# Exploring a nanobody against a Sinomonas atrocyanea lipoprotein

The target is a lipoprotein from Sinomonas atrocyanea: MLVPALLTAAALGLSGCSAQLSTKDSCAQYQSIEKNVSTLGGTPSSSQVSGVASQMGTLAQKASDDVKKDIAAIAEGLEGYANGDQSALSTSKVSGAVSHLHTVCSAG

The starting nanobody, numbered sequentially like the target: EVQLVESGGGLVQAGESLRLSCAASGSTLSPYSVGWYRQPPGKQREGVAAIDANGKTNYAESVKGRFAISKANAKNTVYLQMNSLRPEDTAVYYCKVPVWLTDYWGQGTQVTVSS

A model of the two together, with the target as the first chain:
């Protein structure tokens, strides 16, 4: 699976790499990127969507455990969309991630 | 789950007014463009009104001056004020939001305008 290969770059285990964002900061960055998506037209270009996918992927690498996998799921969906699979963002995985992120990020 | 629930439909006489509501759960509406659509009996669904994240609105020509869309971000709700209703406004009304470029639709609310 391509996801495990990306996780090899996450050798951020317990070795004292303390760059992980708090849940609050993870939510703030997620919401900022979400706002950027809302400024796209109804048919954004592949490069516009790829740019958002890159921002989301970078955030997923440093986000708190509470939201990390949700952000990663949305990033993966955005990559698929940018590559021509318009259904990549309408999967149950992505819709569940969006809903869970909303719940977590609304609590604070 | 991301859900939209429409309400406020009903049976009214021509010339009367209705206000429809679209309440969202599972996502905020504030950063997204939200639209109202309608499906008249035996016809395809058509766009009615939209409001973007900045509050800019647009309307189908058939409803300009009669319908007004608004967004209450604190209530996570979008409204459609429908004035001077006509029998041709009879339709099921749906709201839609493109959360992360994916369209989510409500189940619809019936508006029937009798002459």
């Amino acid at each position: 699976m391509l996801v495990p290969a990306l996780l090899t770059a996450a050798a951020l285990g317990l070795s004292g790499c303390s760059a992980q964002l708090s849940t609050k900061d993870s939510c703030a960055q997620y919401q900022s990127i979400e706002k950027n998506v809302s400024t796209l037209g109804g048919t954004p270009s592949s490069s516009q969507v790829s740019g958002v996918a890159s921002q989301m992927g970078t955030l997923a690498q440093k986000a708190s455990d509470d939201v990390k996998k949700d952000i990663a799921a949305i990033a993966e969906g955005l990559e698929g969309y940018a590559n021509g699979d318009q259904s990549a963002l309408s999967t149950s995985k992505v819709s569940g991630a969006v809903s869970h992120l909303h719940t977590v990020c609304s609590a604070g | 789950e991301v859900q939209l629930v429409e309400s406020g439909g009903g049976l009214v006489q021509a010339g009367e007014s209705l206000r429809l509501s679209c309440a969202a759960s599972g996502s905020t509406l504030s950063p997204y463009s939200v639209g109202w659509y309608r499906q008249p009996p035996g016809k395809q669904r058509e766009g009615v009104a939209a409001i973007d994240a900045n509050g800019k609105t647009n309307y189908a020509e058939s409803v300009k001056g009669r319908f007004a869309i608004s967004k209450a971000n604190a209530k996570n709700t979008v409204y459609l004020q429908m004035n001077s209703l006509r029998p041709e406004d009879t339709a099921v009304y749906y709201c839609k939001v493109p959360v992360w470029l994916t369209d989510y639709w409500g189940q619809g609310t019936q508006v029937t305008v009798s002459s």

All structures and binding effects here come from computation rather than measurement.

## P31V, Y32L and L101F

In the binder's CDR1, Pro31 makes a backbone hydrogen bond to target Ser38, while Tyr32 touches Ser38 and hydrogen-bonds to Glu34. In CDR3, Leu101 rests against target Val37, Pro44, Val49, Tyr81 and Leu89. Would these edits be a predicted gain or loss for binding?

Result: A predicted gain, making this the parent sequence.

Val31 keeps the backbone bond and adds packing against Glu34 and Lys35, while Leu32 only packs against Glu34. Phe101 trades Tyr81 for Leu40 and Leu78. Binder Ser27 and Thr28 gain hydrogen bonds to target His102, and binder Ser33 to Ser38. These additions may help, but no single edit can be credited.

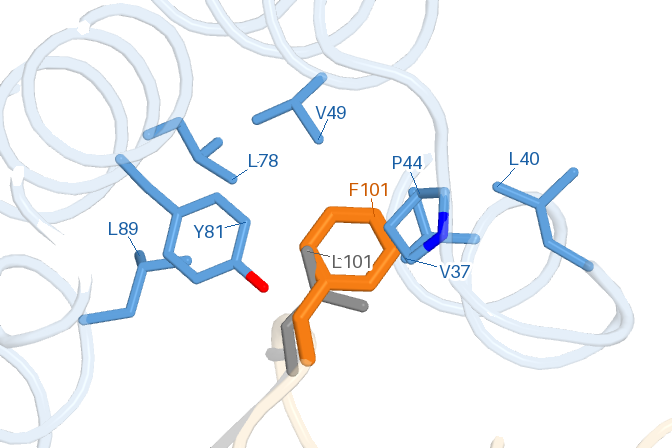
L101F near target Val37, Val49, Leu78 and Leu89, with the old side chain gray, the new one orange and target residues blue. Dashes in these pictures mark polar contacts in a single prediction; the discussion ignores those that don't recur across predictions.

## N54A

Asn54, in the binder's CDR2, only brushes target Lys35 and Thr39. How does N54A alter modelled recognition of the target?

Result: Predicted recognition worsens, so the parent sequence stays.

Ala54 makes no lasting contact. Asparagine may support the loop's shape, since such faint contacts hardly explain the loss.

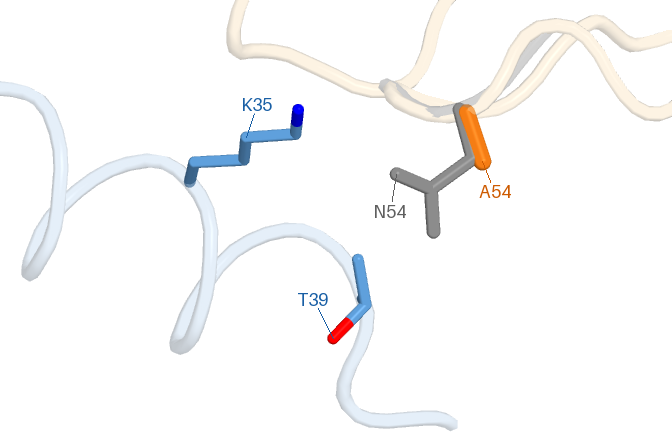
N54A beside target Lys35 and Thr39.

## F101S

Binder Phe101 sits among target Val37, Leu40, Pro44, Val49, Leu78 and Leu89. How does F101S fare against the parent sequence?

Result: It is predicted to fare far worse.

No reliable binding arrangement emerges. Small, polar serine probably leaves this hydrophobic pocket unfilled.

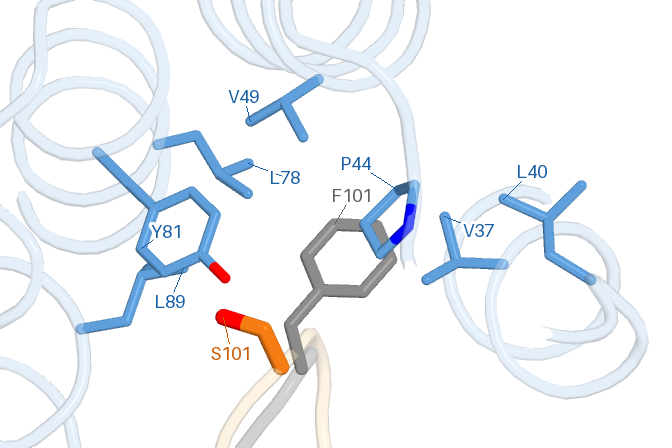
F101S overlaid on the parent pose, near target Val37, Val49 and Leu89.

## A53G

Ala53, in the binder's CDR2, leans on target Lys35. Is A53G expected to bind more or less avidly than the parent sequence?

Result: About equally avidly in the prediction, and Ala53 stays.

Gly53 just grazes Lys35, suggesting that alanine's methyl group contributes little.

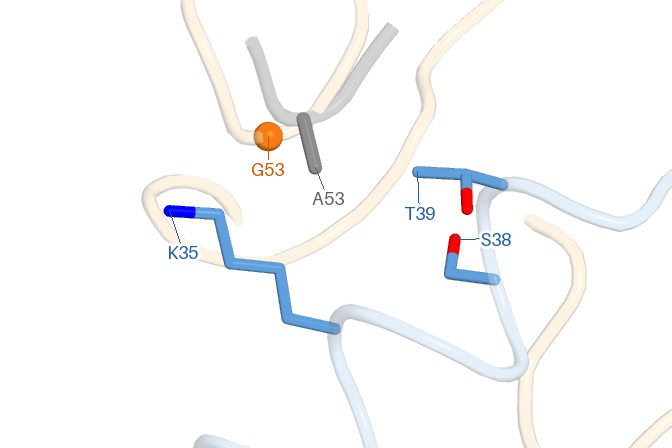
A53G beside target Lys35, Ser38 and Thr39.

## F101T

Binder Phe101 occupies the pocket that includes target Val37, Val49 and Leu89. What would F101T do to complex formation?

Result: Complex formation is predicted to be strongly disfavoured.

The model cannot place this variant confidently. Threonine has one more methyl group than serine, but is probably still too short and polar.

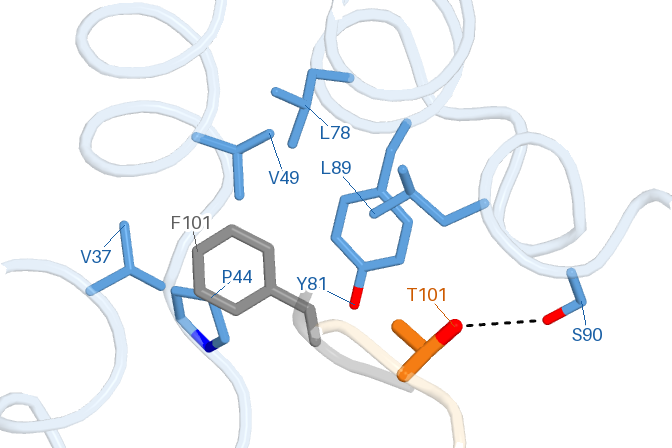
F101T near target Val37, Pro44, Val49 and Leu89.

## S27M

Ser27, in the binder's CDR1, hydrogen-bonds through its backbone to target His102. Would S27M be a gain or a loss?

Result: A large predicted loss.

The binder shifts, and Met27 settles against target Ser95. Binder Gly26 and Thr28 form new backbone bonds to Ser95 and Ser99, but the Thr28 bond to His102 and the framework contacts with Val98 and Ser99 disappear. The longer side chain may not fit the original arrangement.

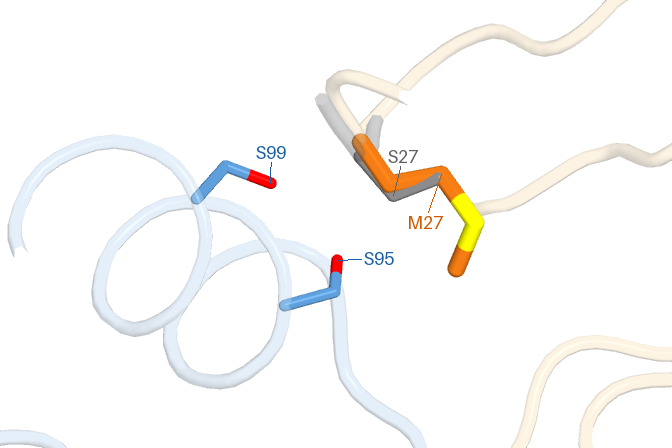
S27M near target Ser95 and Ser99, with the old binder overlaid on the new pose.

## A53P

Binder Ala53 packs only against target Lys35. How does A53P alter recognition?

Result: Predicted recognition improves, and this becomes the parent sequence.

Pro53 reaches target Ser38 and Thr39 as well as Lys35. Its compact ring probably covers more of the helix surface and may stiffen CDR2.

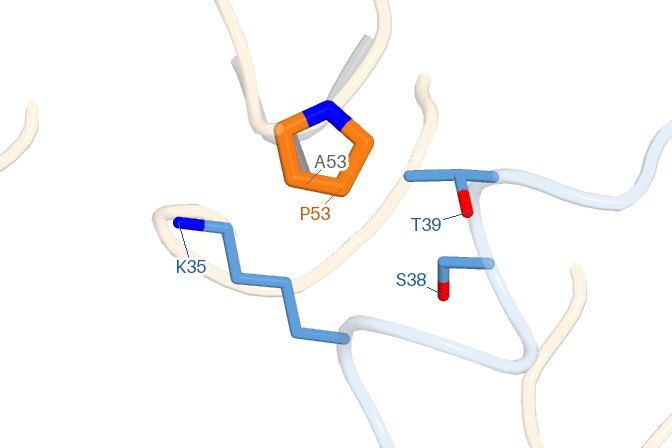
A53P beside target Lys35, Ser38 and Thr39.

## F101L

Binder Phe101 contacts target Val37, Leu40, Pro44, Val49, Leu78 and Leu89. How does restoring the starting leucine fare?

Result: It is predicted to fare about equally, and Phe101 stays.

Leu101 keeps Pro44, Val49 and Leu89 and picks up Tyr81, while binder Trp100 loses target Val52. The pocket seems to need hydrophobic bulk more than an aromatic ring, so L101F alone may not explain the first variant's gain.

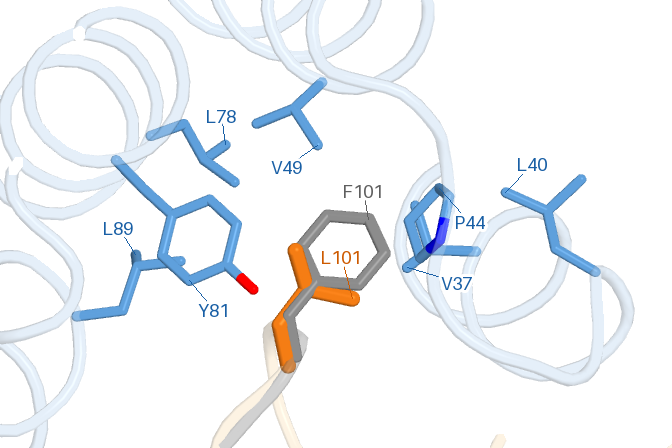
F101L near target Pro44, Val49, Tyr81 and Leu89.

## S27L, D52E and N54F

The backbone of binder Ser27 bonds to target His102. In CDR2, Asp52 has no stable partner and Asn54 skims target Lys35 and Thr39. Would this variant bind more or less avidly?

Result: Far less avidly, according to the prediction.

Leu27 loses the bond and only grazes Val98 and His102, Glu52 finds no partner, and Phe54 packs against Lys35. Binder Thr28 gains packing on His102, but binder Val2 and Val31 lose Val98 and Glu34, respectively. Bulk at position 27 is a suspect, as with methionine, though the edits cannot be separated.

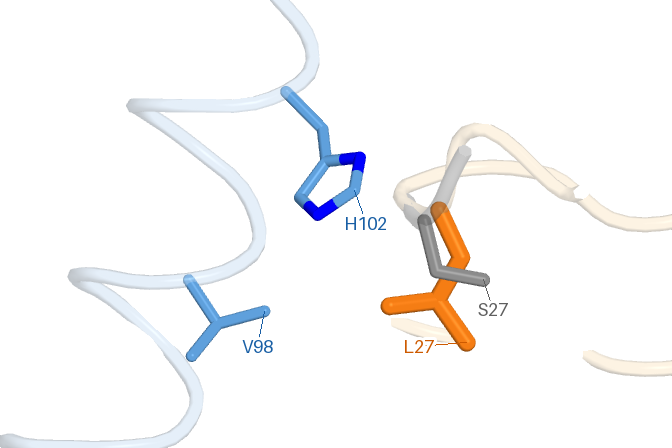
S27L near target Val98 and His102.

## G26P, V31I and V99F

Gly26, in the binder's CDR1, lightly touches target Val98, Ser99 and His102. Binder Val31 lies against target Glu34 and Lys35, and CDR3's Val99 against target Val98. What happens to complex formation with all three edited?

Result: It is predicted to be strongly disfavoured.

No dependable pose appears. Each edit adds bulk, so crowding is plausible, but this variant cannot show where.

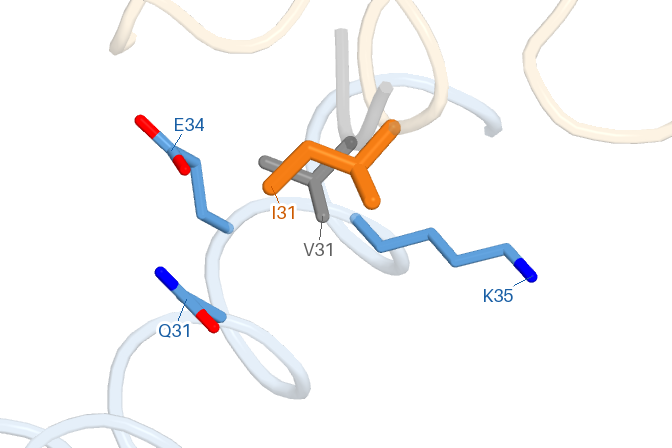
V31I near target Gln31, Glu34 and Lys35.

## Y104N

Tyr104, at the end of the binder's CDR3, makes only glancing contact with target Ser95. Would Y104N be a gain or a loss?

Result: A large predicted loss.

The complex has no convincing arrangement. The slight contact does not explain this; tyrosine may instead support the binder's own loop.

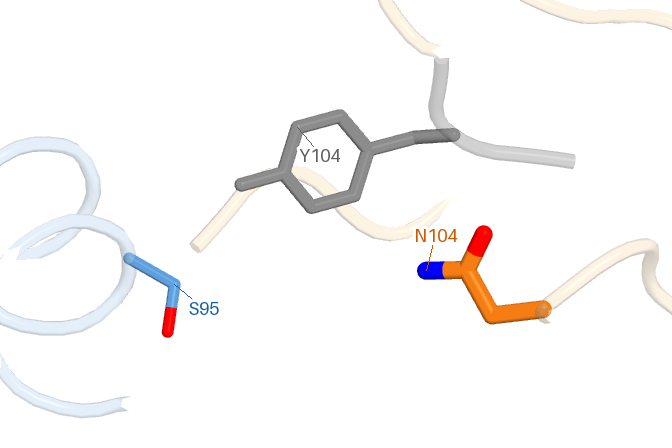
Y104N overlaid on the parent pose, beside target Ser95.

## S27Y, S33D and F101W

Binder Ser27 hydrogen-bonds to target His102, CDR1's Ser33 bonds to the backbone of target Ser38, and binder Phe101 fills the hydrophobic pocket. How do these edits alter recognition?

Result: Predicted recognition worsens greatly.

The binder's placement becomes uncertain. Tyrosine or tryptophan may be too large, and aspartate normally cannot donate a hydrogen bond as serine can. Any of these could be responsible.

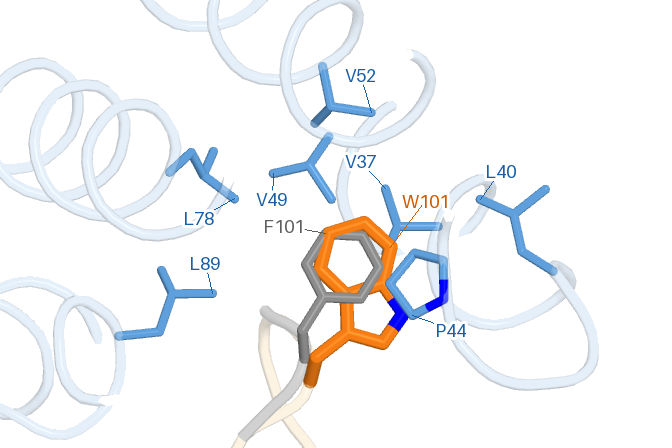
F101W near target Val37, Val49, Val52 and Leu78.

## G26P

Binder Gly26 has only fleeting contact with target Val98, Ser99 and His102. How does G26P fare on its own?

Result: It is predicted to fare better, and becomes the parent sequence.

Pro26 packs against target His102 and Thr103. Binder Ser27 replaces its backbone bond to His102 with a side-chain bond and packing, and binder Val99 also reaches His102. Binder Thr28 loses its bond there, and binder Val2 leaves Val98. Proline probably supplies both contact surface and rigidity. The earlier triple variant's loss therefore points to V31I, V99F or the combination.

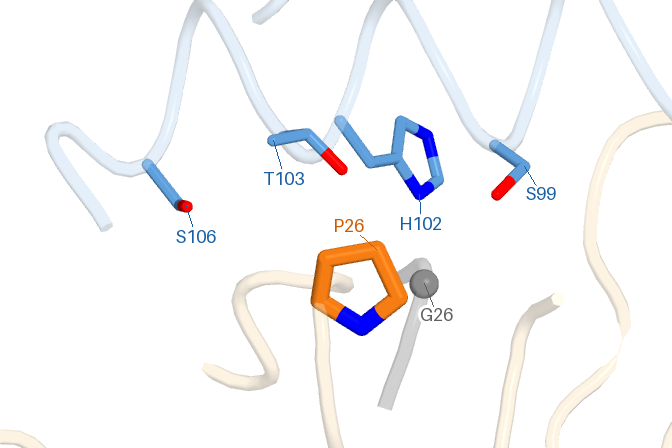
G26P near target Ser99, His102, Thr103 and Ser106.

## P26H, P53Y and F101V

Binder Pro26 rests on target His102 and Thr103, binder Pro53 on Lys35 and Ser38, and binder Phe101 in the hydrophobic pocket. Would this variant bind more or less avidly?

Result: It is expected to bind far less avidly.

No trustworthy pose is found. Both favourable prolines are gone and valine may underfill the pocket, but the blame cannot be divided.

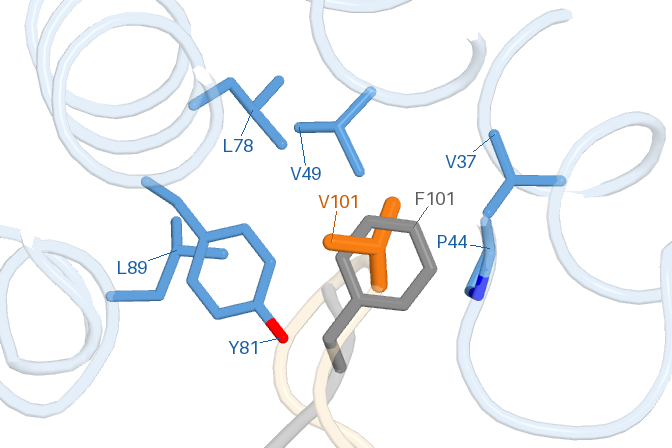
F101V near target Val37, Val49, Leu78 and Leu89.

## P53E

Binder Pro53 nestles against target Lys35 and Ser38. What would P53E do to complex formation?

Result: It is predicted to be strongly disfavoured.

Glu53 packs against Lys35 and hydrogen-bonds to Ser38. However, binder Val31 and Ser33 lose their bonds to Ser38, and Val31 loses Lys35. New packing on target Val98 and Ser99 does not compensate. Although a nearby lysine might seem to invite glutamate, the long, charged side chain appears to disturb CDR1's hold.

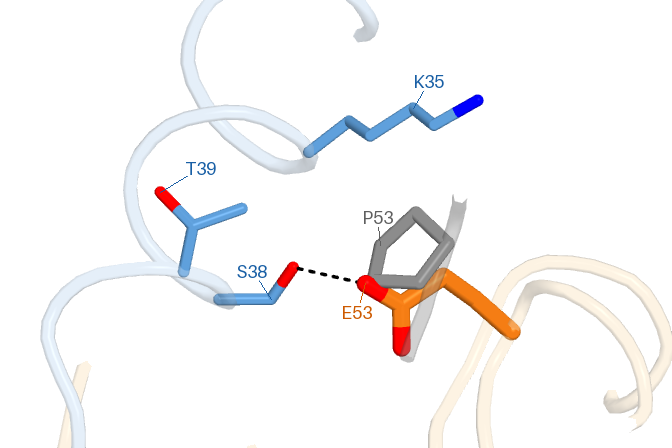
P53E beside target Lys35, Ser38 and Thr39.

## D52G, P53F and N54L

In the binder's CDR2, Asp52 grazes target Thr39, Pro53 packs against Lys35 and Ser38, and Asn54 brushes Lys35 and Thr39. Would editing all three be a gain or a loss?

Result: A large predicted loss.

The model settles on no clear arrangement. The loop may change shape or crowd the helix, though no edit is isolated.

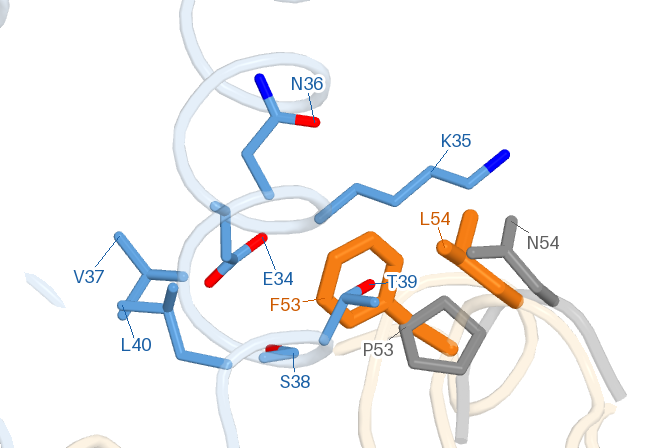
P53F and N54L overlaid on the parent pose, beside target Glu34 through Leu40.

## P53F, N54S and W100D

Binder Pro53 and Asn54 face target Lys35. CDR3's Trp100 hydrogen-bonds to target Tyr30 and packs among Tyr30, Ile33, Glu34, Val37, Val52, Met56, Ile74 and Leu78. How do these edits alter recognition?

Result: Predicted recognition worsens sharply.

No credible pose remains. Putting a small, charged residue into this largely hydrophobic pocket is a likely cause, although the CDR2 edits may contribute.

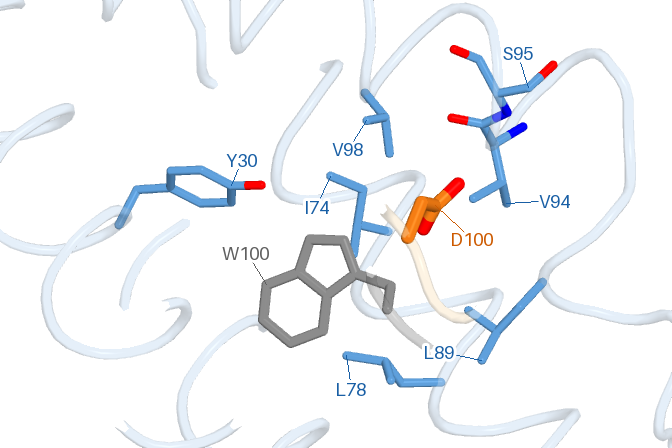
W100D overlaid on the parent pose, near target Tyr30, Ile74 and Leu78.

## What the predictions favour

The best design carries G26P, P31V, Y32L, A53P and L101F. Its interface is confidently modelled, and its predicted binding is far better than at the start.

Its sequence is: EVQLVESGGGLVQAGESLRLSCAASPSTLSVLSVGWYRQPPGKQREGVAAIDPNGKTNYAESVKGRFAISKANAKNTVYLQMNSLRPEDTAVYYCKVPVWFTDYWGQGTQVTVSS

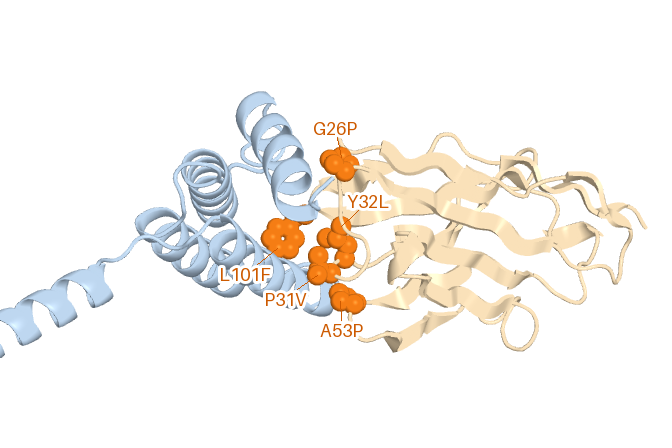
The final complex, with the target pale blue, the binder pale orange and side chains that differ from the start as orange spheres.

The predictions favour a hydrophobic anchor in the binder's CDR3. Trp100 sits among the target's helices and bonds to Tyr30, though it is never edited alone. Position 101 needs a sizeable nonpolar side chain, phenylalanine or leucine, against target Pro44, Val49 and Leu89. Binder Thr102 adds a bond to the Leu89 backbone.

On either side, compact residues are favoured. Binder Pro26 and Ser27 meet target His102, while binder Val31, Leu32, Ser33 and Pro53 cover Glu34, Lys35 and Ser38. Each proline improves predicted binding as a single edit.

The predictions argue against serine or threonine at binder position 101, methionine and perhaps other bulky residues at 27, and glutamate at 53. They also favour keeping Asn54 and Tyr104, whose replacement is costly even though they scarcely meet the target.